Antibody recognition of an MmcQ/YjbR family DNA-binding protein

The target is an MmcQ/YjbR family DNA-binding protein from Lactobacillaceae, or possibly one domain of it: MQLAELVELVVDHTDGYECFPFNKPTRHEKIIWHVVKHQSNDKIIAMVFEKDDELLIDLKLTIEHGQQMRLIRGVEPGFHMNKEHWNTVYVNATDLTVNELINMIKESAELTI

The starting binder is an antibody Fv, the paired variable domains of a heavy chain (HC) and a light chain (LC): VH: QVQLQESGPGLVKPSETLSLTCTVSGFSILYAFLHWVRQAPGKGLEWLGVIDVYEPPTYNTPFTSRLTISVDTSKNQFSLKLSSVTAADTAVYYCARLRFKAFAHWGQGTLVTVSS VL: EIVLTQSPDFQSVTPKEKVTITCRASQSVYRNLHWYQQKPDQSPKLLIKHVSELASGIPSRFSGSGSGTDFTLTINSLEAEDAATYYCQQSSKTPYTFGQGTKLEIK

The predicted pose of the binder on its target:
């Protein structure tokens, strides 16, 4: 899966829009953060980025569900987000199915309303 | 290069089932939202429904009892069946791919005429 | 169902003039409002997505503005090739809906 396809998947399964709040010209951030926010309230649904040649997405789950999903290869505590609720998925290296990933995207959107 | 191409019979008798196939290339059907849109002669555009591989299709309200949209991943195809057709179903039928909430790619369209 | 109402239904215009087409939504569509151009016997073509973002290959004489429920497509310095029917479309909520269309003709 390519980065653009993953951002599209998030936008098209939620009420989200893509923005770049952490990559303004006056900042020296090296990671390009593709942030998807709710159109209705501007809260973050997901963050899509590349690091060390890996495609990554940060998603919010309940604490219990996040702990269960972290038992799956390629699902880890959130990078640059609250680690109790946010989880990082190594999209091209995980044992998650695409359907499980879509369900996590939808849960992240539900929890961030 | 992204392509969508509609195919199927151009003439269908009243009360029968209209059946169309959209063949896609240049993108993975597994990650795509695939839509059907129609346009009656001289009229505006009408959204019929959407499918992706992982969720049941969503249909426009007037069509929920007559419309079936399905996908065949092995053939890179998705299809439309509209049962119990009347002359009101005469239209150009388009398949389209949604990207970032907009219809970025359209098939060329196929005219289906419902006539005795 | 979200209803989109375009204005005008029809306009006959002189080349090089500025053209404005409006679209009103019956409820907020936020920024999920897109514009399409359709010439006779052709498929619709995406012009503008998300209110104001030009689609790839679209001339800069096309622009879009608005938010929420009130949206505008503007063609600065109309050219002969711009004679077509224009549709607004919302993707905020299913069923997705189109405006009734605005036909532009060249005088």
């Amino acid at each position: 899966m390519q980065l653009a396809e993953l951002v599209e998947l998030v936008v098209d399964h939620t009420d989200g829009y893509e923005c770049f709040p952490f990559n303004k010209p006056t900042r020296h951030e090296k990671i390009i953060w593709h942030v998807v926010k709710h159109q209705s309230n501007d809260k973050i649904i997901a963050m899509v980025f590349e690091k060390d040649d890996e495609l990554l997405i940060d998603l919010k789950l309940t604490i219990e569900h996040g702990q269960q999903m972290r038992l799956i290869r390629g699902v880890e505590p959130g990078f640059h987000m609250n680690k109790e609720h946010w989880n990082t998925v190594y999209v091209n290296a995980t044992d998650l199915t695409v359907n499980e990933l879509i369900n996590m995207i939808k849960e992240s959107a539900e929890l961030t309303i | 290069q992204v392509q969508l191409q509609e195919s199927g019979p151009g003439l269908v008798k009243p009360s029968e089932t209209l059946s169309l196939t959209c063949t896609v290339s240049g993108f993975s059907i597994l990650y795509a939202f695939l839509h059907w849109v129609r346009q009656a002669p001289g009229k505006g555009l009408e959204w019929l429904g959407v499918i992706d591989v992982y969720e049941p299709p969503t249909y426009n309200t007037p069509f929920t009892s007559r419309l079936t949209i399905s996908v065949d991943t092995s053939k890179n195809q998705f299809s439309l069946k509209l049962s119990s057709v009347t002359a009101a179903d005469t239209a150009v039928y388009y398949c389209a791919r949604l990207r970032f909430k907009a219809f970025a790619h359209w098939g060329q369209g196929t005219l289906v005429t419902v006539s005795s | 169902e979200i209803v989109l109402t375009q204005s005008p239904d029809f306009q006959s215009v002189t080349p090089k003039e500025k053209v404005t087409i409006t679209c009103r939504a019956s409820q907020s569509v936020y920024r999920n409002l897109h514009w399409y151009q359709q010439k006779p016997d052709q498929s619709p073509k995406l012009l503008i997505k998300h209110v104001s973002e030009l689609a790839s290959g679209i001339p800069s004489r096309f622009s879009g503005s608005g938010s929420g429920t009130d949206f505008t497509l503007t063609i600065n310095s109309l050219e002969a090739e711009d004679a077509a029917t224009y549709y607004c479309q919302q993707s905020s909520k299913t069923p997705y809906t189109f405006g009734q269309g605005t036909k532009l003709e060249i005088k």

Binder residues are marked HC or LC, and unmarked residues belong to the target. Numbering runs sequentially along each chain and follows no antibody scheme. Every structure and outcome here comes from computation, and no affinity is measured.

The site is largely helical. One stretch presents the acidic Glu8 and Asp12 alongside Val7, Val11 and His13, and it faces the third HC loop and HC Phe33. A second stretch offers Val98, Asn99 and Ile102 to HC Tyr54, and Lys106 to HC Glu55. The first LC loop meets a target loop at Gln39 and Ser40. Each trial alters the working design, the best so far, and is judged against it.

1. HC tyrosine 31 changes to isoleucine, and HC tyrosine 54 to methionine. The first ring rests against Met1 and Val98, the second against Val98, Asn99 and Ile102. Predicted binding is much weaker, and the starting design stays. The model cannot place the variant reliably, so its contacts are unknown. Removing both rings may leave the surface around Val98 poorly covered, but the effects of the two changes cannot be separated.

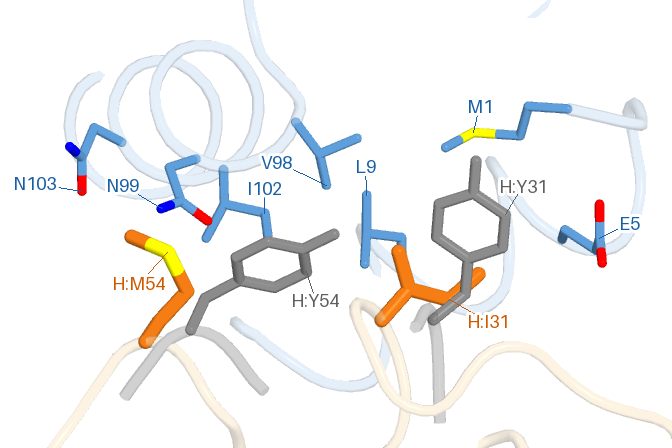
HC tyrosine 31 to isoleucine and HC tyrosine 54 to methionine, with old side chains gray, new ones orange, and target residues, including Met1, Val98 and Ile102, blue. Dashes in these pictures mark polar contacts in a single prediction; a bond that most other predictions lack is treated as absent in the text.

2. The change is HC isoleucine 29 to leucine, at a position with no lasting contact with the target. The variant is about as likely to bind, by the model, and is not kept. The leucine also stays clear of the target, although nearby HC Tyr31 now touches Glu5. Exchanging similar hydrophobic side chains away from the contact surface probably disturbs little.

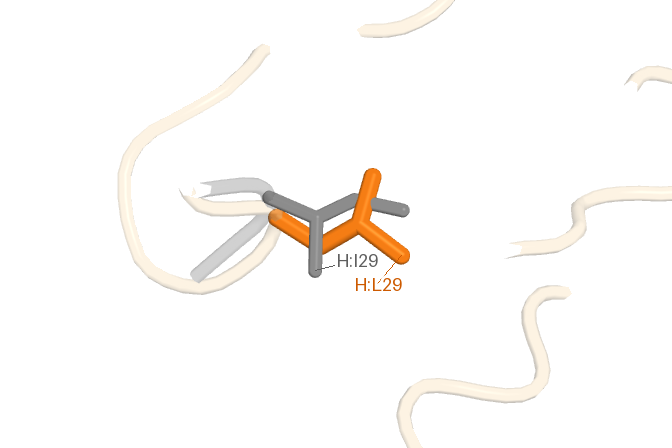
HC isoleucine 29 to leucine, with no target residue near enough to draw.

3. HC arginine 97 changes to tyrosine, and HC lysine 101 to histidine. The arginine forms a salt bridge with Glu8. The lysine lies against Val11 and Asp12, hydrogen bonds to the backbone of Thr14, and bonds to Asp12 through its own backbone. By the model, this variant is far less likely to bind, and it is dropped. No dependable pose emerges. Losing positive charge opposite an acidic helix is a plausible cause, as is the difficulty of fitting rings where flexible chains lie.

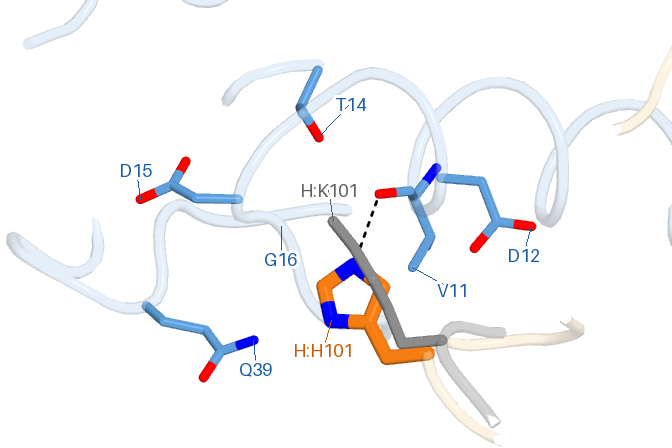
HC lysine 101 to histidine, shown with target residues including Val11, Asp12 and Thr14.

4. This trial changes HC phenylalanine 103 to leucine. The phenylalanine belongs to the third HC loop but has no persistent target contact. Predicted binding is stronger, and the variant becomes the working design. The leucine does not engage the target either, yet HC Leu98 now rests against Asp12, while HC Arg97 loses its salt bridge to Glu8. The benefit appears indirect: a smaller side chain may let the loop settle differently on the helix.

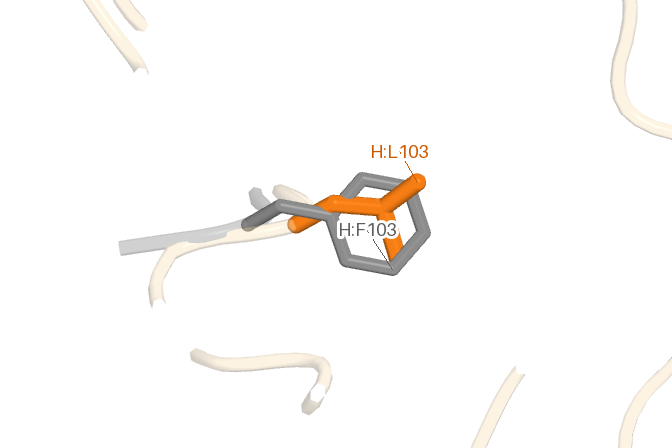
HC phenylalanine 103 to leucine, with no target residue within drawing range.

5. HC tyrosine 31 changes to leucine, and LC arginine 31 to isoleucine. In the working design the tyrosine touches Met1, Leu9 and Val98, while the arginine's backbone hydrogen bonds to Gln39. The pair makes binding more likely, by the model, and both changes are carried forward. HC Leu31 trades the tyrosine's partners for Glu5. LC Ile31 keeps the backbone bond and adds packing against Tyr17 and Gln39. Either new side chain could improve the fit, and this trial alone does not say which.

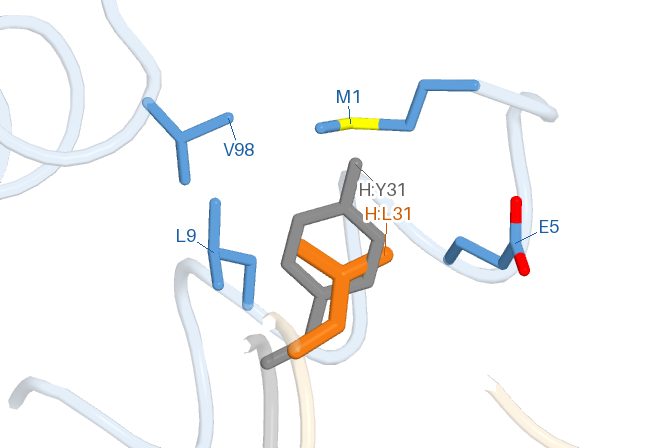
HC tyrosine 31 to leucine, with Met1, Glu5, Leu9 and Val98 of the target.

6. The changes are HC leucine 98 to tyrosine and HC lysine 101 to histidine. The leucine touches Asp12, and the lysine residue engages Val11, Asp12 and Thr14. The result is much weaker predicted binding, and neither change is kept. The variant has no trustworthy placement on the target. Histidine at HC 101 is shared with trial 3, which casts suspicion on losing the lysine, although each trial includes a second change.

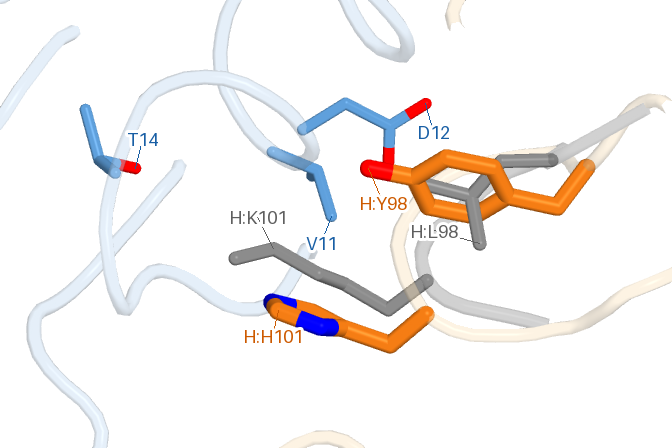
HC leucine 98 to tyrosine and HC lysine 101 to histidine, laid onto the earlier design's pose beside Val11, Asp12 and Thr14.

7. LC isoleucine 31 changes back to arginine. The isoleucine lies against Tyr17 and Gln39, with a backbone hydrogen bond to the latter. Predicted binding is essentially unchanged, and the working design retains isoleucine. Arginine gives up the packing but preserves the bond, which needs no particular side chain. The packing therefore seems to add little, and the gain in trial 5 probably comes mainly from HC Leu31.

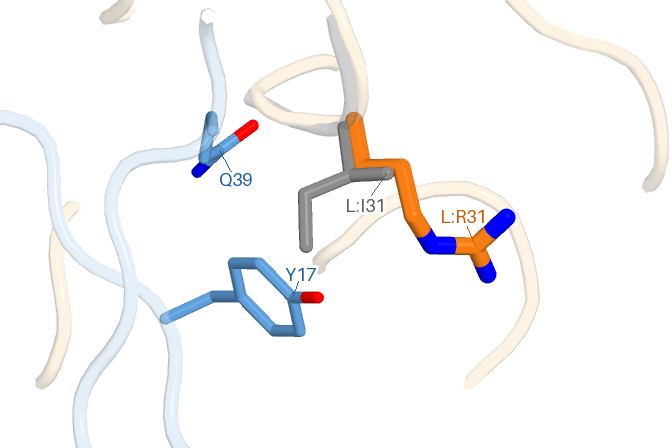
LC isoleucine 31 to arginine, beside Tyr17 and Gln39.

8. HC leucine 103 changes back to phenylalanine, and LC threonine 94, in the third LC loop, changes to arginine. Neither old residue is in regular contact with the target. The model finds the variant less likely to bind, so it is set aside. The new residues make no steady contact either, but HC Leu98 no longer touches Asp12. This mirrors trial 4 and supports a role for HC 103 in shaping the loop, though LC Arg94 may also contribute.

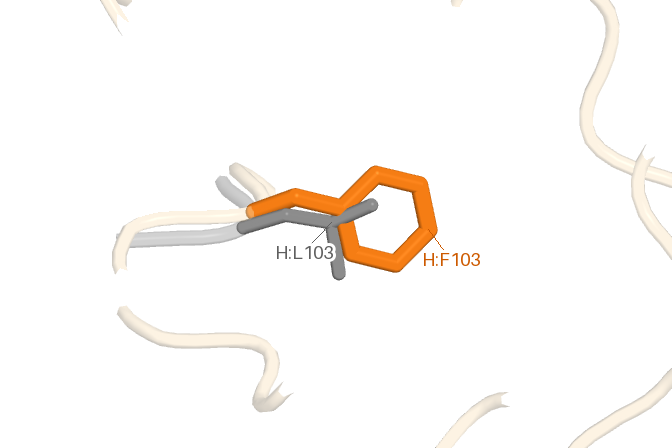
HC leucine 103 to phenylalanine, with no target residue close enough to appear.

9. HC phenylalanine 100 and HC lysine 101 both change to arginine. The phenylalanine covers Val7, Glu8 and Val11, the lysine reaches Val11, Asp12 and Thr14, and both backbones hydrogen bond to Asp12. Predicted binding is far weaker, and the working design stands. The model settles on no reliable complex. Added positive charge is apparently not enough for this acidic helix, perhaps because its valines need a nonpolar partner, but either change could be responsible.

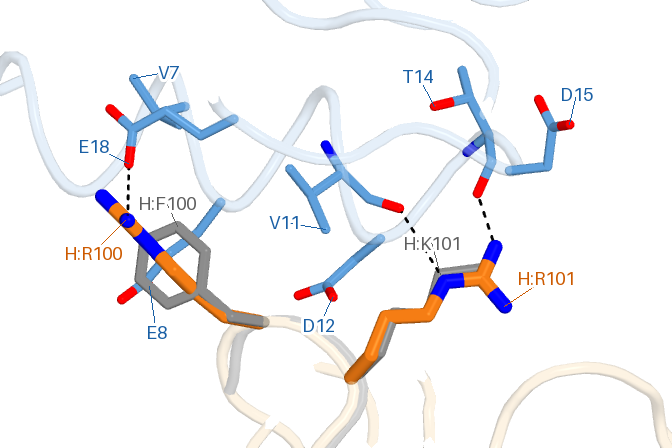
HC phenylalanine 100 to arginine and HC lysine 101 to arginine, with target residues including Val7, Glu8, Val11 and Asp12.

10. The change is HC aspartate 52 to threonine, in the second HC loop, where the aspartate only grazes His13. Predicted binding is much stronger, and the threonine joins the working design. It makes no lasting target contact, so the contacts do not explain the gain. One possibility is that a carboxylate is costly here, being partly shielded from water and close to an acidic helix. A small neutral residue would relieve that cost.

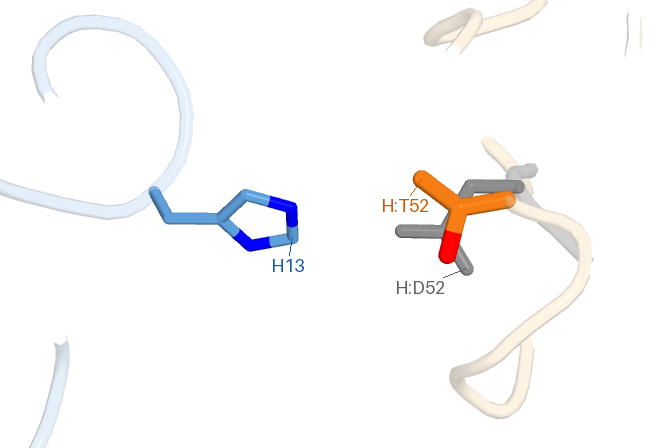
HC aspartate 52 to threonine, near His13.

11. HC tyrosine 54 changes to arginine, and HC phenylalanine 100 to glycine. The tyrosine sits on Val98, Asn99 and Ile102, and the phenylalanine on Val7, Glu8 and Val11. Binding becomes far less likely, by the model, and the pair is discarded. HC Arg54 touches Asn99 and Ile102 and hydrogen bonds to Asn99 and Asn103, but brings its positive charge close to Lys106. HC Gly100 keeps only the backbone bond to Asp12. Elsewhere, HC Leu31 reaches Val98 and HC Lys101 gains a bond to the backbone of Asp12. Lost ring packing and charge repulsion plausibly outweigh these additions.

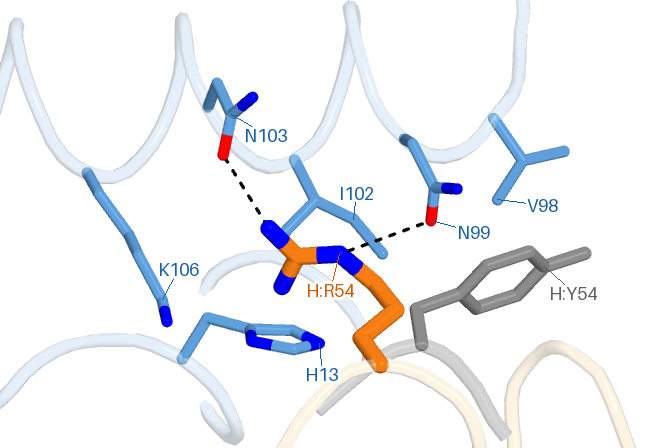
HC tyrosine 54 to arginine, with target residues including Asn99, Ile102, Asn103 and Lys106.

12. This trial changes HC phenylalanine 33 to serine and LC tyrosine 30 to glycine. The former lies against Asp12 and His13, the latter against Gln39 and Ser40. Predicted binding is weaker, and both rings are retained. HC Ser33 has no steady contact, and LC Gly30 merely brushes Gln39. HC Glu55 gains a hydrogen bond to His13, but LC Ile31 leaves Tyr17 and LC Asn32 loses its bond to Gln39. The small replacements probably leave gaps, though the share of each is unknown.

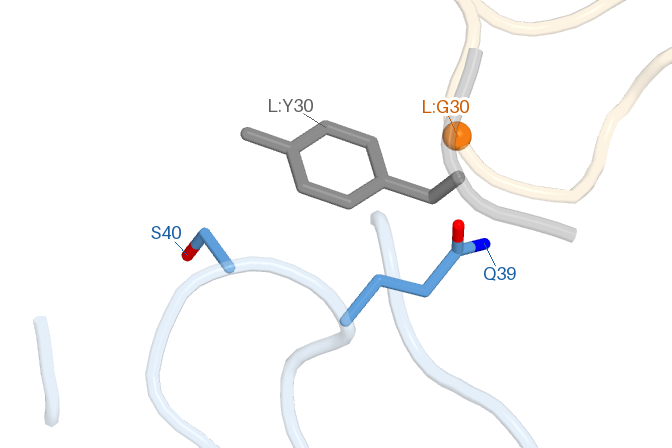
LC tyrosine 30 to glycine, beside Gln39 and Ser40.

13. HC tyrosine 54 changes to phenylalanine, removing the hydroxyl from the ring that meets Val98, Asn99 and Ile102. The model rates binding about equally likely, and tyrosine stays. Phenylalanine touches the same residues, which suggests that the ring does the work. LC Ile31 loses contact with Tyr17, at little apparent cost, as in trial 7.

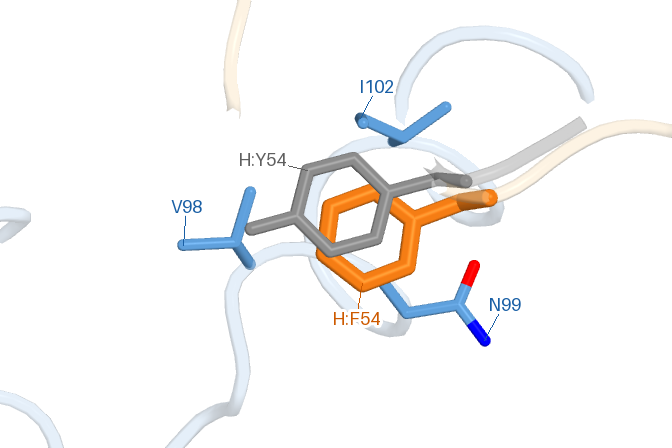
HC tyrosine 54 to phenylalanine, with Val98, Asn99 and Ile102.

14. The change is HC phenylalanine 100 to histidine, replacing the ring that spans Val7, Glu8 and Val11. The variant has weaker predicted binding and is not adopted. Histidine keeps the contact with Glu8 and the backbone bond to Asp12 but loses the valines, and LC Ile31 again parts from Tyr17. A smaller, more polar ring is probably a poorer match for this hydrophobic patch.

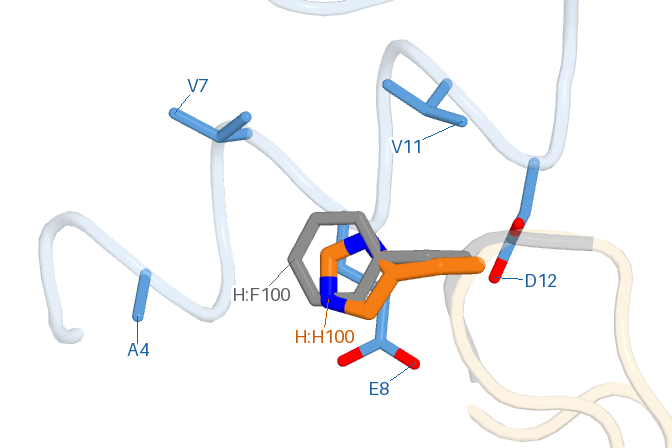
HC phenylalanine 100 to histidine, with Ala4, Val7, Glu8, Val11 and Asp12.

15. HC arginine 99 changes to asparagine, and HC phenylalanine 100 to alanine. The arginine lies along Glu8 and forms a salt bridge with it, while the phenylalanine covers Val7, Glu8 and Val11. By the model, the variant is much less likely to bind, and the working design is unchanged. HC Asn99 still touches Glu8, now with a hydrogen bond, and HC Ala100 retains only the backbone bond to Asp12. HC Arg97 regains its salt bridge to Glu8, which seemingly cannot make up for losing the ring and its neighbouring charge together.

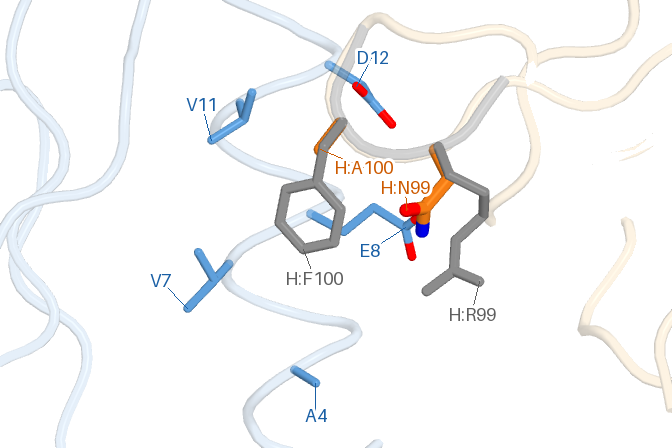
HC arginine 99 to asparagine and HC phenylalanine 100 to alanine, with target residues including Val7, Glu8, Val11 and Asp12.

16. HC phenylalanine 33 changes to arginine, at the position that rests on Asp12 and His13. Predicted binding is far weaker, so phenylalanine remains. The arginine touches Asp12 without forming a salt bridge and loses His13. Confining an unpaired charge where a ring fits may be costly. The loss exceeds that of trial 12, which includes serine here, suggesting that arginine does harm beyond removing the ring.

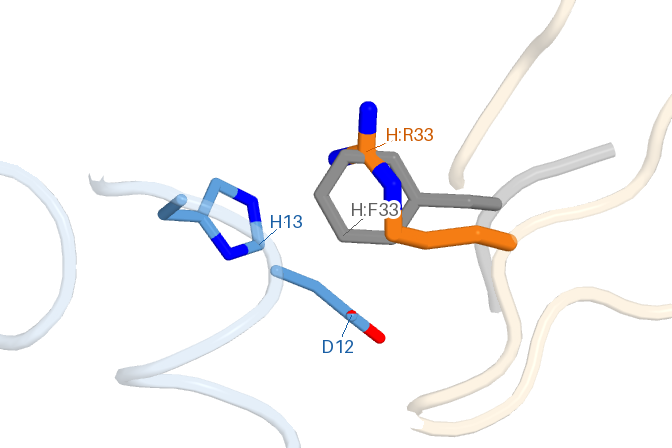
HC phenylalanine 33 to arginine, beside Asp12 and His13.

The best design overall is the one from trial 10. It combines HC tyrosine 31 to leucine, HC aspartate 52 to threonine, HC phenylalanine 103 to leucine and LC arginine 31 to isoleucine. Its predicted binding is much stronger than that of the starting design, and its interface is modelled with confidence.

Its sequence is: VH: QVQLQESGPGLVKPSETLSLTCTVSGFSILLAFLHWVRQAPGKGLEWLGVITVYEPPTYNTPFTSRLTISVDTSKNQFSLKLSSVTAADTAVYYCARLRFKALAHWGQGTLVTVSS VL: EIVLTQSPDFQSVTPKEKVTITCRASQSVYINLHWYQQKPDQSPKLLIKHVSELASGIPSRFSGSGSGTDFTLTINSLEAEDAATYYCQQSSKTPYTFGQGTKLEIK

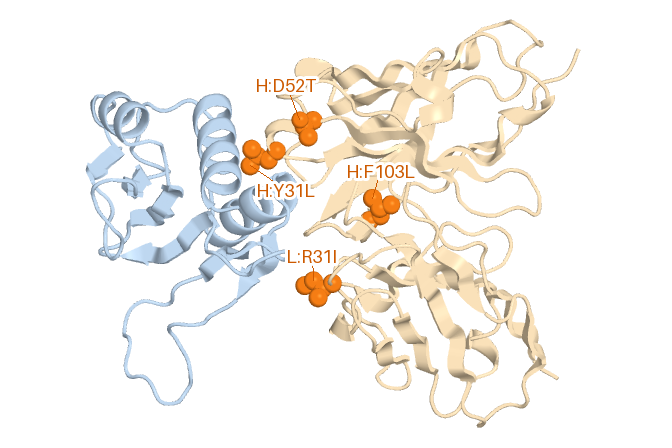
The whole final complex, with the target pale blue, the binder pale orange, and side chains that differ from the start as orange spheres.

The predictions favor a binder that meets the acidic helix with both nonpolar rings and well-placed positive charges. The clearest preferences are phenylalanine at HC 100, over Val7 and Val11, and phenylalanine at HC 33, against Asp12 and His13. Beside them, HC Arg99 pairs with Glu8, HC Lys101 reaches Thr14, and the loop backbone bonds to Asp12, although these two basic residues are tested only in paired changes. On the second helical stretch, either tyrosine or phenylalanine serves at HC 54, next to the untested salt bridge from HC Glu55 to Lys106. LC Tyr30 and LC Asn32 hold the Gln39 loop, where LC 31 accepts isoleucine or arginine.

Around these contacts, the predictions favor neutral threonine over aspartate at HC 52, leucine over phenylalanine at HC 103, and probably leucine over tyrosine at HC 31. They disfavor replacing the contact rings with small, polar or charged side chains, and they disfavor every tested pair of changes that removes HC Lys101. In particular, a nearby acidic residue on this target is not reason enough to trade a well-packed ring for arginine.